Biochemist: The target is a thioesterase superfamily protein from a Euryarchaeota archaeon, and the site mixes hydrophobic side chains with charges of both signs. How does a minibinder cover the greasy parts while satisfying polar groups that would otherwise face water?

The target sequence: MRLDHDLVSSVLKTDGFLRSFKLLGSTIKHDSVQIVIELTDNLLRVGSIMNGGAIATIIDFAGGLAVMNDESVLNEVTTNLSIQYISPVSKGPVTVDAKVLKRGKTISFVQIDIHDADHVLCATALGTWFIFR

The starting binder: QLAAAADLLDQLERMFEYIKSRGAFRDAEEERDHEDVLRAARKKLDEIAEEADDDDDSDEKEAASAAFVLQLLRQLQRNLEDIIRRYREWLQ

Predicted structure:
């Protein structure tokens, strides 16, 4: 699938789980996807920092987008996601950068980074996706 | 799949107009979000139709792209059906 901003926005808006994320912008390149989201109150946990589950969710979404941005890919499924939570996310906007490390025949590898409004690296992840063609 | 996606999109545009005419969207944001998805889907289907060529793998790329849009539209269908159901229940 060849993705663009409008399609990324549409996927978020139609998904019953993901539509709580407010998209501020996206940049789609051949092997990378950046999305920028608002840090809205519904994403915070007790203590006014971004919920670790919300972080994991947006990481998984961005990685899946980067994998899906391939005309030969019909669908994808996450097979592994390893996240390092480095610093709390307390200040938005939040930047999510997914970079494809390798497009394998059946498995793709993606690195995903989260930065806060002060450009602090708050989380980093490595993930793998199974590819349907 | 392109034809199936186009037919479904036509149906969903009619469902959208029905919901709008009844004032059944919860707020302006819900209405705008659904309108934006429909517009994006129409644009993407038009792009897929324009990019068809005689290259050996163009039919596979077209099919994959149309299947993705069709899946998006089927999710949108469920969402619009839920809104109609919510409206009908509210009337009771």
């Amino acid at each position: 699938m060849r993705l663009d901003h409008d399609l990324v926005s549409s996927v978020l808006k139609t998904d019953g789980f993901l539509r709580s994320f407010k998209l501020l912008g996206s940049t789609i390149k051949h092997d990378s996807v950046q999305i920028v989201i608002e840090l809205t109150d519904n994403l915070l946990r007790v203590g006014s920092i971004m919920n670790g589950g919300a972080i994991a969710t947006i990481i998984d979404f961005a990685g899946g987008l980067a994998v899906m941005n391939d005309e030969s890919v019909l669908n994808e499924v996450t097979t592994n996601l390893s996240i390092q939570y480095i610093s709390p996310v307390s200040k938005g906007p939040v930047t999510v950068d997914a970079k494809v490390l390798k497009r394998g025949k059946t498995i793709s590898f993606v690195q995903i980074d989260i930065h806060d409004a002060d450009h602090v690296l708050c989380a980093t992840a490595l993930g793998t996706w199974f590819i349907f063609r | 799949q392109l034809a199936a996606a186009a037919d479904l999109l036509d149906q969903l545009e009619r469902m959208f107009e029905y919901i709008k005419s009844r004032g059944a969207f919860r707020d302006a944001e819900e209405e705008r979000d659904h309108e934006d998805v429909l517009r994006a889907a129409r644009k993407k289907l038009d792009e897929i139709a324009e990019e068809a060529d005689d290259d050996d793998d163009s039919d596979e790329k077209e099919a994959a792209s149309a299947a993705f849009v069709l899946q998006l539209l089927r999710q949108l269908q469920r969402n619009l059906e839920d809104i109609i159901r919510r409206y009908r229940e509210w009337l009771q």

Structural biologist: Each trial tests that balance by mutating the current lead, the best binder so far. All structures and outcomes here are computed rather than measured, so read every binding effect as a prediction.

Biochemist: Take L76Y, in the binder's helix 3, where Leu76 grazes target Thr14. Is binding stronger or weaker?

Structural biologist: Far weaker, by prediction, so Leu76 stays. No reliable binding pose emerges. Perhaps the larger, more polar tyrosine cannot fit there.

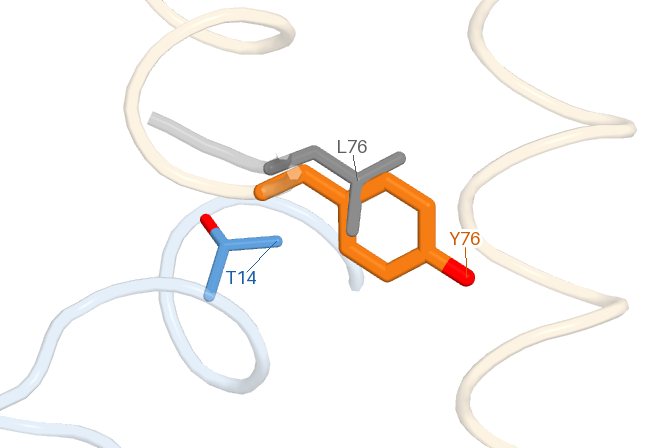
L76Y beside target Thr14, with the old side chain gray, the new one orange and target residues blue. Dashes in these pictures mark polar contacts in a single prediction; a bond that most other predictions lack is treated as absent in the text.

Biochemist: Ala64, also in helix 3, lightly touches target Glu71, Val73 and Leu74. Would dropping A64R mean missing a better binder?

Structural biologist: Yes, it is predicted to bind better and becomes the current lead. Arg64 hydrogen-bonds to the backbone of target Ser72 and lies against Ser72, Val73 and Leu74. Its length probably bridges a gap that alanine leaves open.

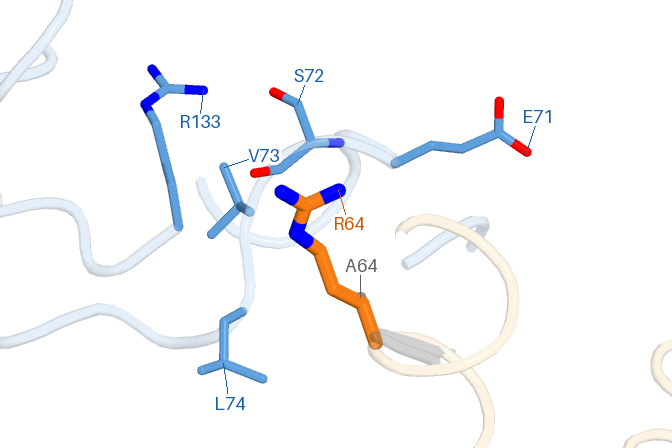
A64R with target Glu71, Ser72, Val73, Leu74 and Arg133.

Biochemist: In the binder's helix 2, Ala40 rests against target Asp6. How does A40V change affinity?

Structural biologist: It raises predicted affinity and is carried forward. Val40 still meets Asp6, perhaps filling the space more snugly. Binder Lys44 trades its contacts with target Met1 and Arg2 for a salt bridge to Asp4, and binder Ser65 settles against target Met1, so the benefit may be partly indirect.

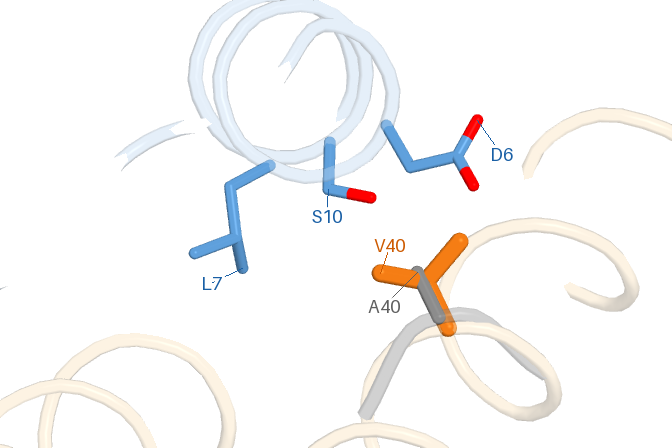
A40V with target Asp6, Leu7 and Ser10.

Biochemist: Ser58, in a binder loop, has no steady target contact. How does S58R compare with the current lead?

Structural biologist: The predictions match closely, so Ser58 stays. Arginine finds no lasting partner either, presumably being too far away.

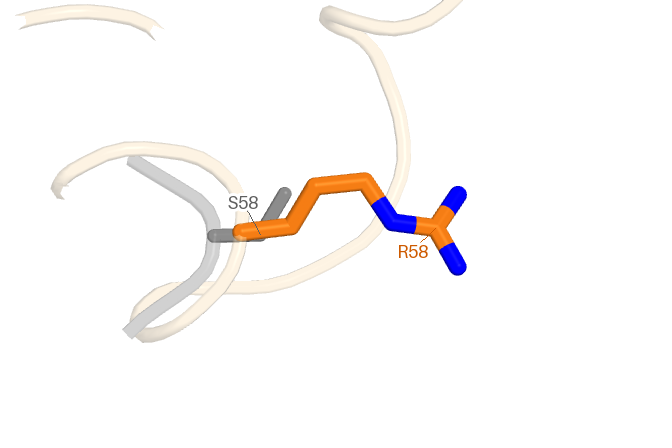
S58R, with no target residue near enough to draw.

Biochemist: Ala41 in helix 2 also lacks a steady contact. Is binding preserved, improved or reduced by A41Y?

Structural biologist: Reduced, in the model, so we keep alanine. Tyr41 reaches target Leu7 and Ser10, but binder Asp36 and Val37 lose target Lys13, and binder Lys44 loses Leu7. The ring seems to gain contacts at its neighbors' expense.

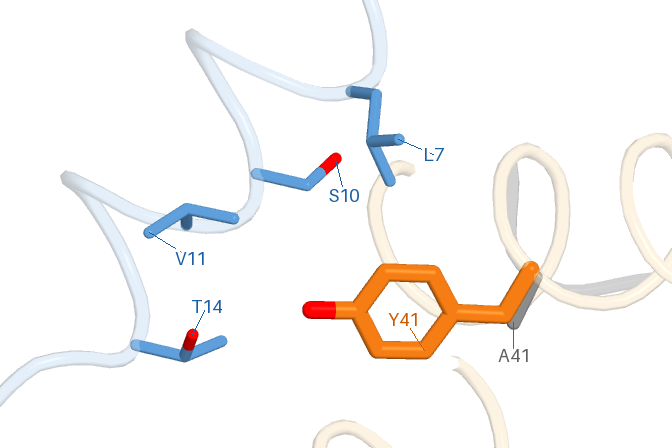
A41Y with target Leu7, Ser10, Val11 and Thr14.

Biochemist: Asn79 in helix 3 hydrogen-bonds to the backbone of target Thr14. Stronger or weaker with N79F?

Structural biologist: Predicted binding is weaker, and Asn79 stays. Phenylalanine contacts target Thr14, Gly16 and Arg19 but cannot make that hydrogen bond, and binder Gln75 loses its contact with Thr14. The added surface apparently fails to repay those losses.

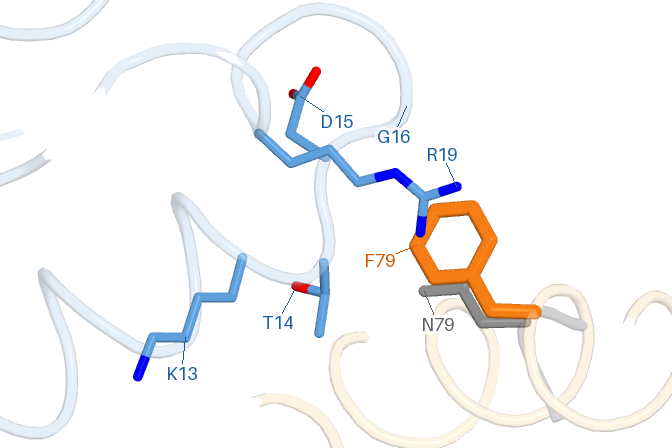
N79F with target Lys13, Thr14, Asp15, Gly16 and Arg19.

Biochemist: Lys43 in helix 2 forms a salt bridge with target Asp6. Would skipping K43H cost us a better binder?

Structural biologist: No, computed binding is about the same, and the current lead stands. Histidine makes no steady contact, which suggests the bridge contributes little.

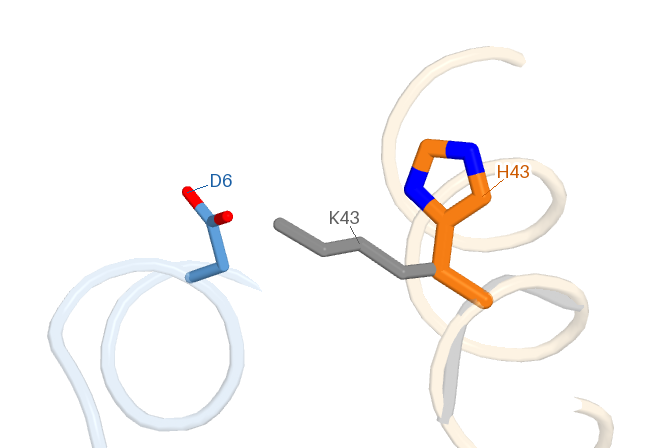
K43H beside target Asp6.

Biochemist: Phe68 in helix 3 nestles among target Met1, Leu7, Val11 and Met68. What does F68W do to affinity?

Structural biologist: It sharply lowers predicted affinity, so Phe68 remains. Tryptophan touches the same residues, while binder Ser65 loses target Met1. Those contacts hardly explain so large a drop; the bigger ring may fit this hydrophobic patch poorly.

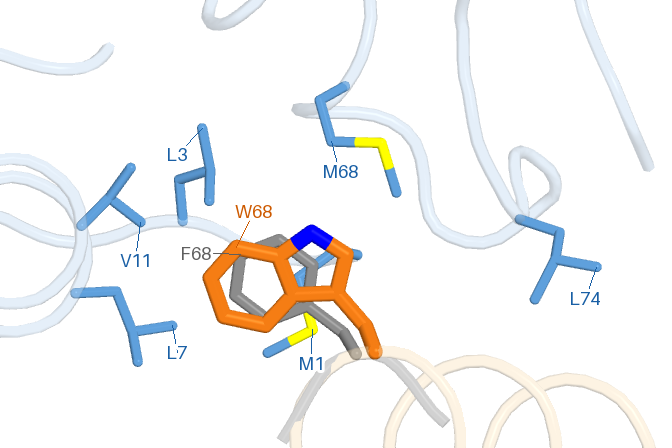
F68W with target Met1, Leu3, Leu7, Val11, Met68 and Leu74.

Biochemist: Gln75 in helix 3 lies against target Thr14. How does Q75M measure up to the current lead?

Structural biologist: About level in predicted affinity, and it is not adopted. Methionine only brushes target Thr14 and Asp15, while binder Val37 and Ser65 lose contact with target Thr14 and Met1, respectively. Those contacts appear dispensable.

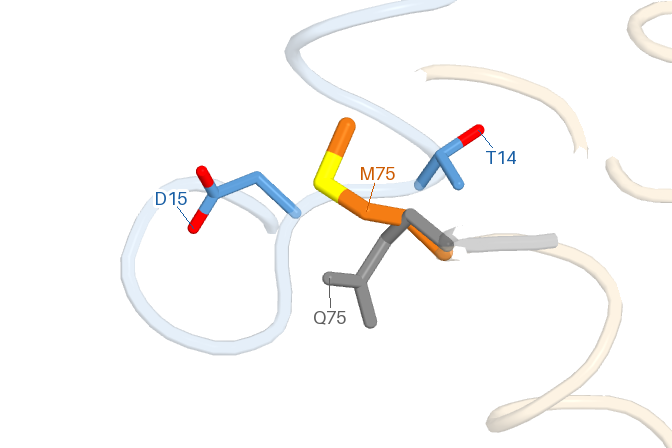
Q75M with target Thr14 and Asp15.

Biochemist: Q1M+Q71R changes the binder's first residue and one in helix 3, neither in steady contact with the target. Is binding preserved, improved or reduced?

Structural biologist: Improved, by prediction, and both mutations join the current lead. Arg71 hydrogen-bonds to the backbone of target Leu74 and leans on Asn75, while the binder's new Met1 finds no partner. Arginine is the likelier contributor, but neither mutation is tested alone.

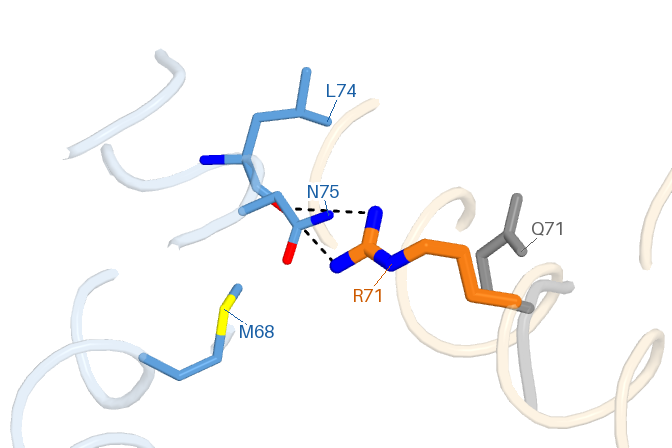
Q71R with target Met68, Leu74 and Asn75.

Biochemist: Asp56, in a binder loop, has no steady contact, and Ser65 in helix 3 now only grazes target Met1. Is D56P+S65G stronger or weaker?

Structural biologist: Neither; modeled binding is about equal, and the pair is left out. Pro56 stays unengaged and Gly65 still grazes Met1. Both can alter backbone flexibility, but no net effect shows.

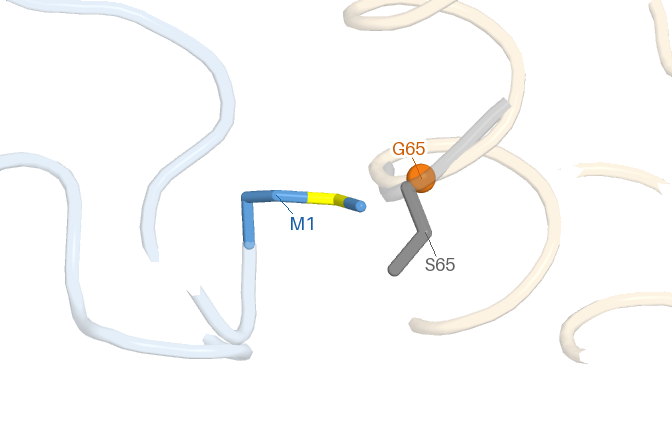
S65G beside target Met1.

Biochemist: Val37 in helix 2 sits against target Ser10 and Lys13. Would leaving out V37Y mean missing a better binder?

Structural biologist: No, leave it out; predicted binding falls steeply. The complex has no dependable pose, possibly because tyrosine is too bulky for the space between binder and target helices.

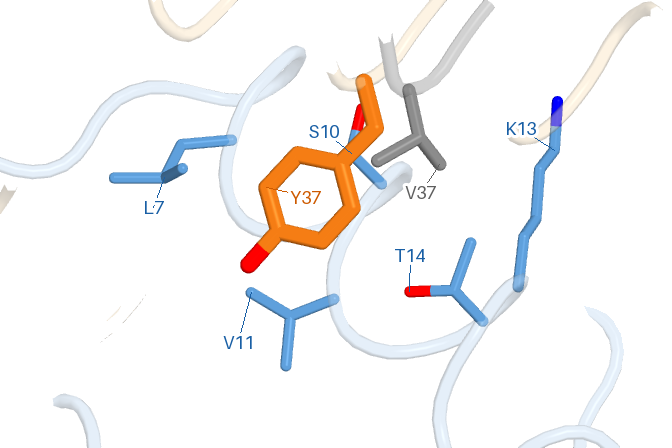
V37Y with target Leu7, Ser10, Val11, Lys13 and Thr14.

Biochemist: S58R comes up again on the current lead, whose loop serine still lacks a target partner. How does affinity change?

Structural biologist: It is expected to stay about the same, so Ser58 is retained. Arginine again makes no steady contact, and extra positive charge here seems to offer nothing.

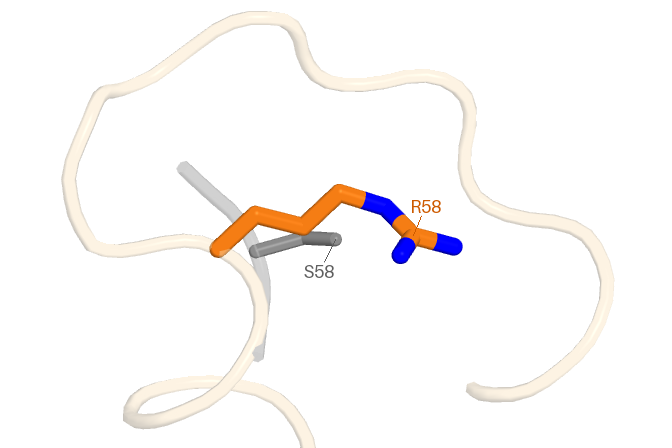
S58R, without any target residue close enough to show.

Biochemist: Back at binder Val37, against target Ser10 and Lys13, how does V37I compare with the current lead?

Structural biologist: It is a close match in the predictions, and valine stays. Isoleucine keeps both contacts, though binder Asp36 loses its salt bridge to target Lys13. The position apparently has room for one more carbon, but not for tyrosine's ring.

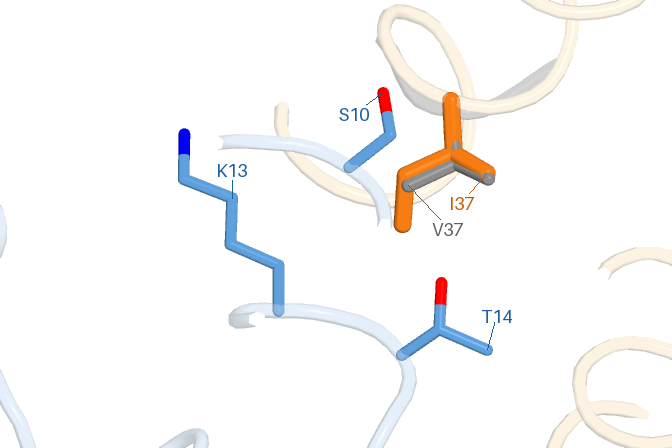
V37I with target Ser10, Lys13 and Thr14.

Biochemist: Binder Lys43 now only skims target Asp6. Does K43R preserve, improve or reduce binding?

Structural biologist: It preserves computed binding and is not taken up. Arg43 forms salt bridges with target Asp4 and Asp6, yet fares like lysine and histidine. Pairing these charges may only just repay the cost of taking them from water.

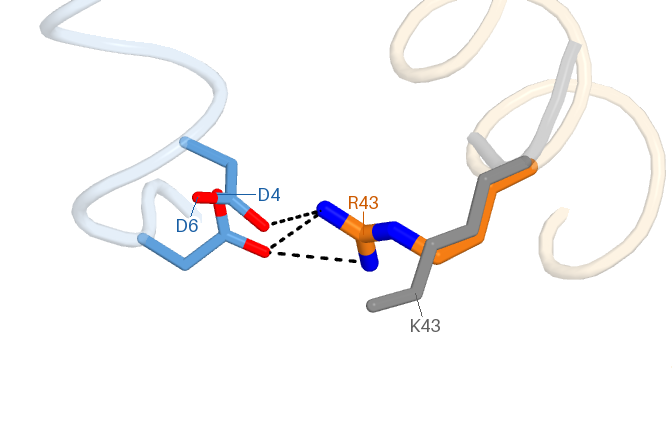
K43R with target Asp4 and Asp6.

Biochemist: Glu51 in helix 2 makes a salt bridge with target Arg2 but also sits near the like charge of target Glu71. Stronger or weaker with E51T?

Structural biologist: About equal, by prediction, so Glu51 stays. Threonine has no steady contact; losing an attraction and a repulsion together may cancel out.

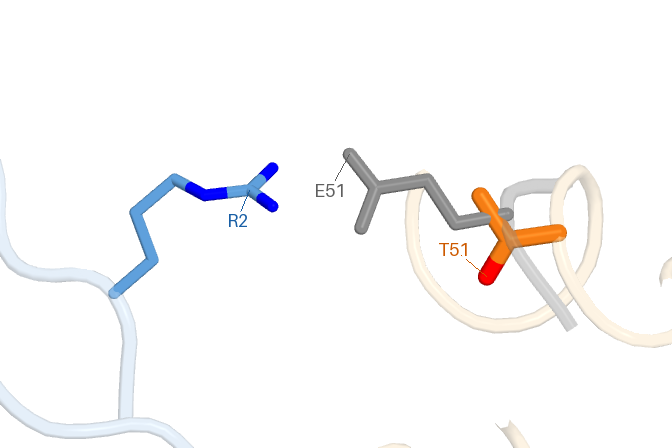
E51T beside target Arg2.

Biochemist: In helix 3, Phe68 now contacts target Met1, Leu3, Leu7, Val11 and Met68, while binder Leu72 covers target Ser10, Val11 and Thr14. Would dropping F68Y+L72R forfeit a better binder?

Structural biologist: No, drop it; predicted binding is far worse, with no trustworthy pose. Burying a hydroxyl and a charge against hydrophobic surface is plausibly costly, though the blame cannot be divided between them.

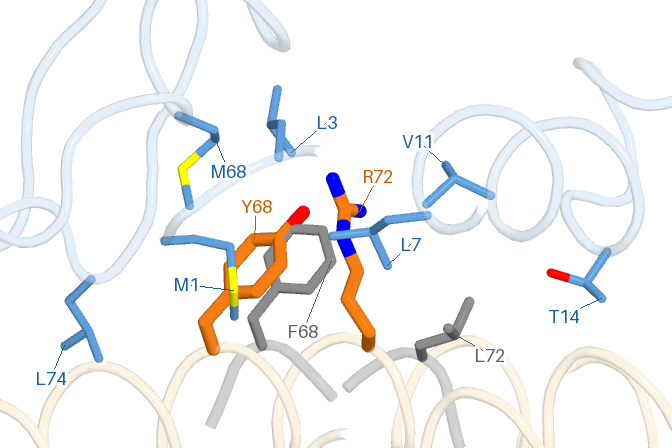
F68Y+L72R with target Met1, Leu3, Leu7, Val11, Thr14, Met68 and Leu74.

Biochemist: L72F changes only that leucine, over target Ser10, Val11 and Thr14. How does affinity respond?

Structural biologist: Predicted affinity drops greatly, and Leu72 stays. No convincing pose emerges. Since phenylalanine is also hydrophobic, size or shape is the likely problem.

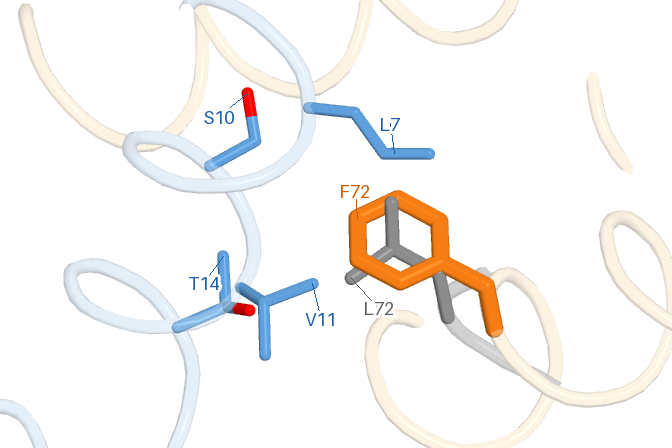
L72F with target Leu7, Ser10, Val11 and Thr14.

Biochemist: Which design is best overall?

Structural biologist: The one carrying Q1M+A40V+A64R+Q71R. It has a confidently modeled interface and is predicted to bind far better than the starting binder.

Its sequence: MLAAAADLLDQLERMFEYIKSRGAFRDAEEERDHEDVLRVARKKLDEIAEEADDDDDSDEKEARSAAFVLRLLRQLQRNLEDIIRRYREWLQ

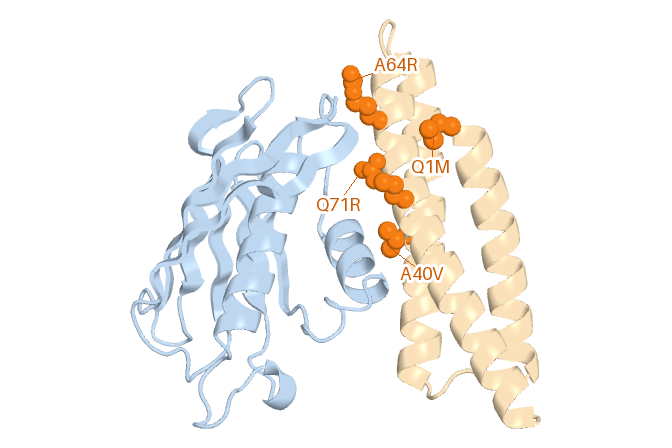
The final complex, with the target pale blue, the binder pale orange and side chains that differ from the start as orange spheres.

Biochemist: So what does this target want from a binder?

Structural biologist: The predictions favor a closely fitted hydrophobic center: phenylalanine at binder position 68 on the patch around target Leu7, Val11 and Met68, leucines at 72 and 76, valine or isoleucine at 37, and valine at 40.

Around that center, they favor polar side chains that hydrogen-bond to the target's backbone. Binder Arg64 reaches target Ser72, and binder Asn79 reaches target Thr14. Binder Arg71 does likewise with target Leu74, though its benefit is seen only within a pair of mutations.

Changing the salt bridges at binder positions 43 and 51 makes little predicted difference, as do the mutations tried at 56, 58, 65 and 75. The predictions argue against the aromatic replacements tried at 37, 41, 72, 76 and 79, a larger ring at 68, and added polarity at 68 and 72 together. On this surface, fit appears to matter more than touching extra residues.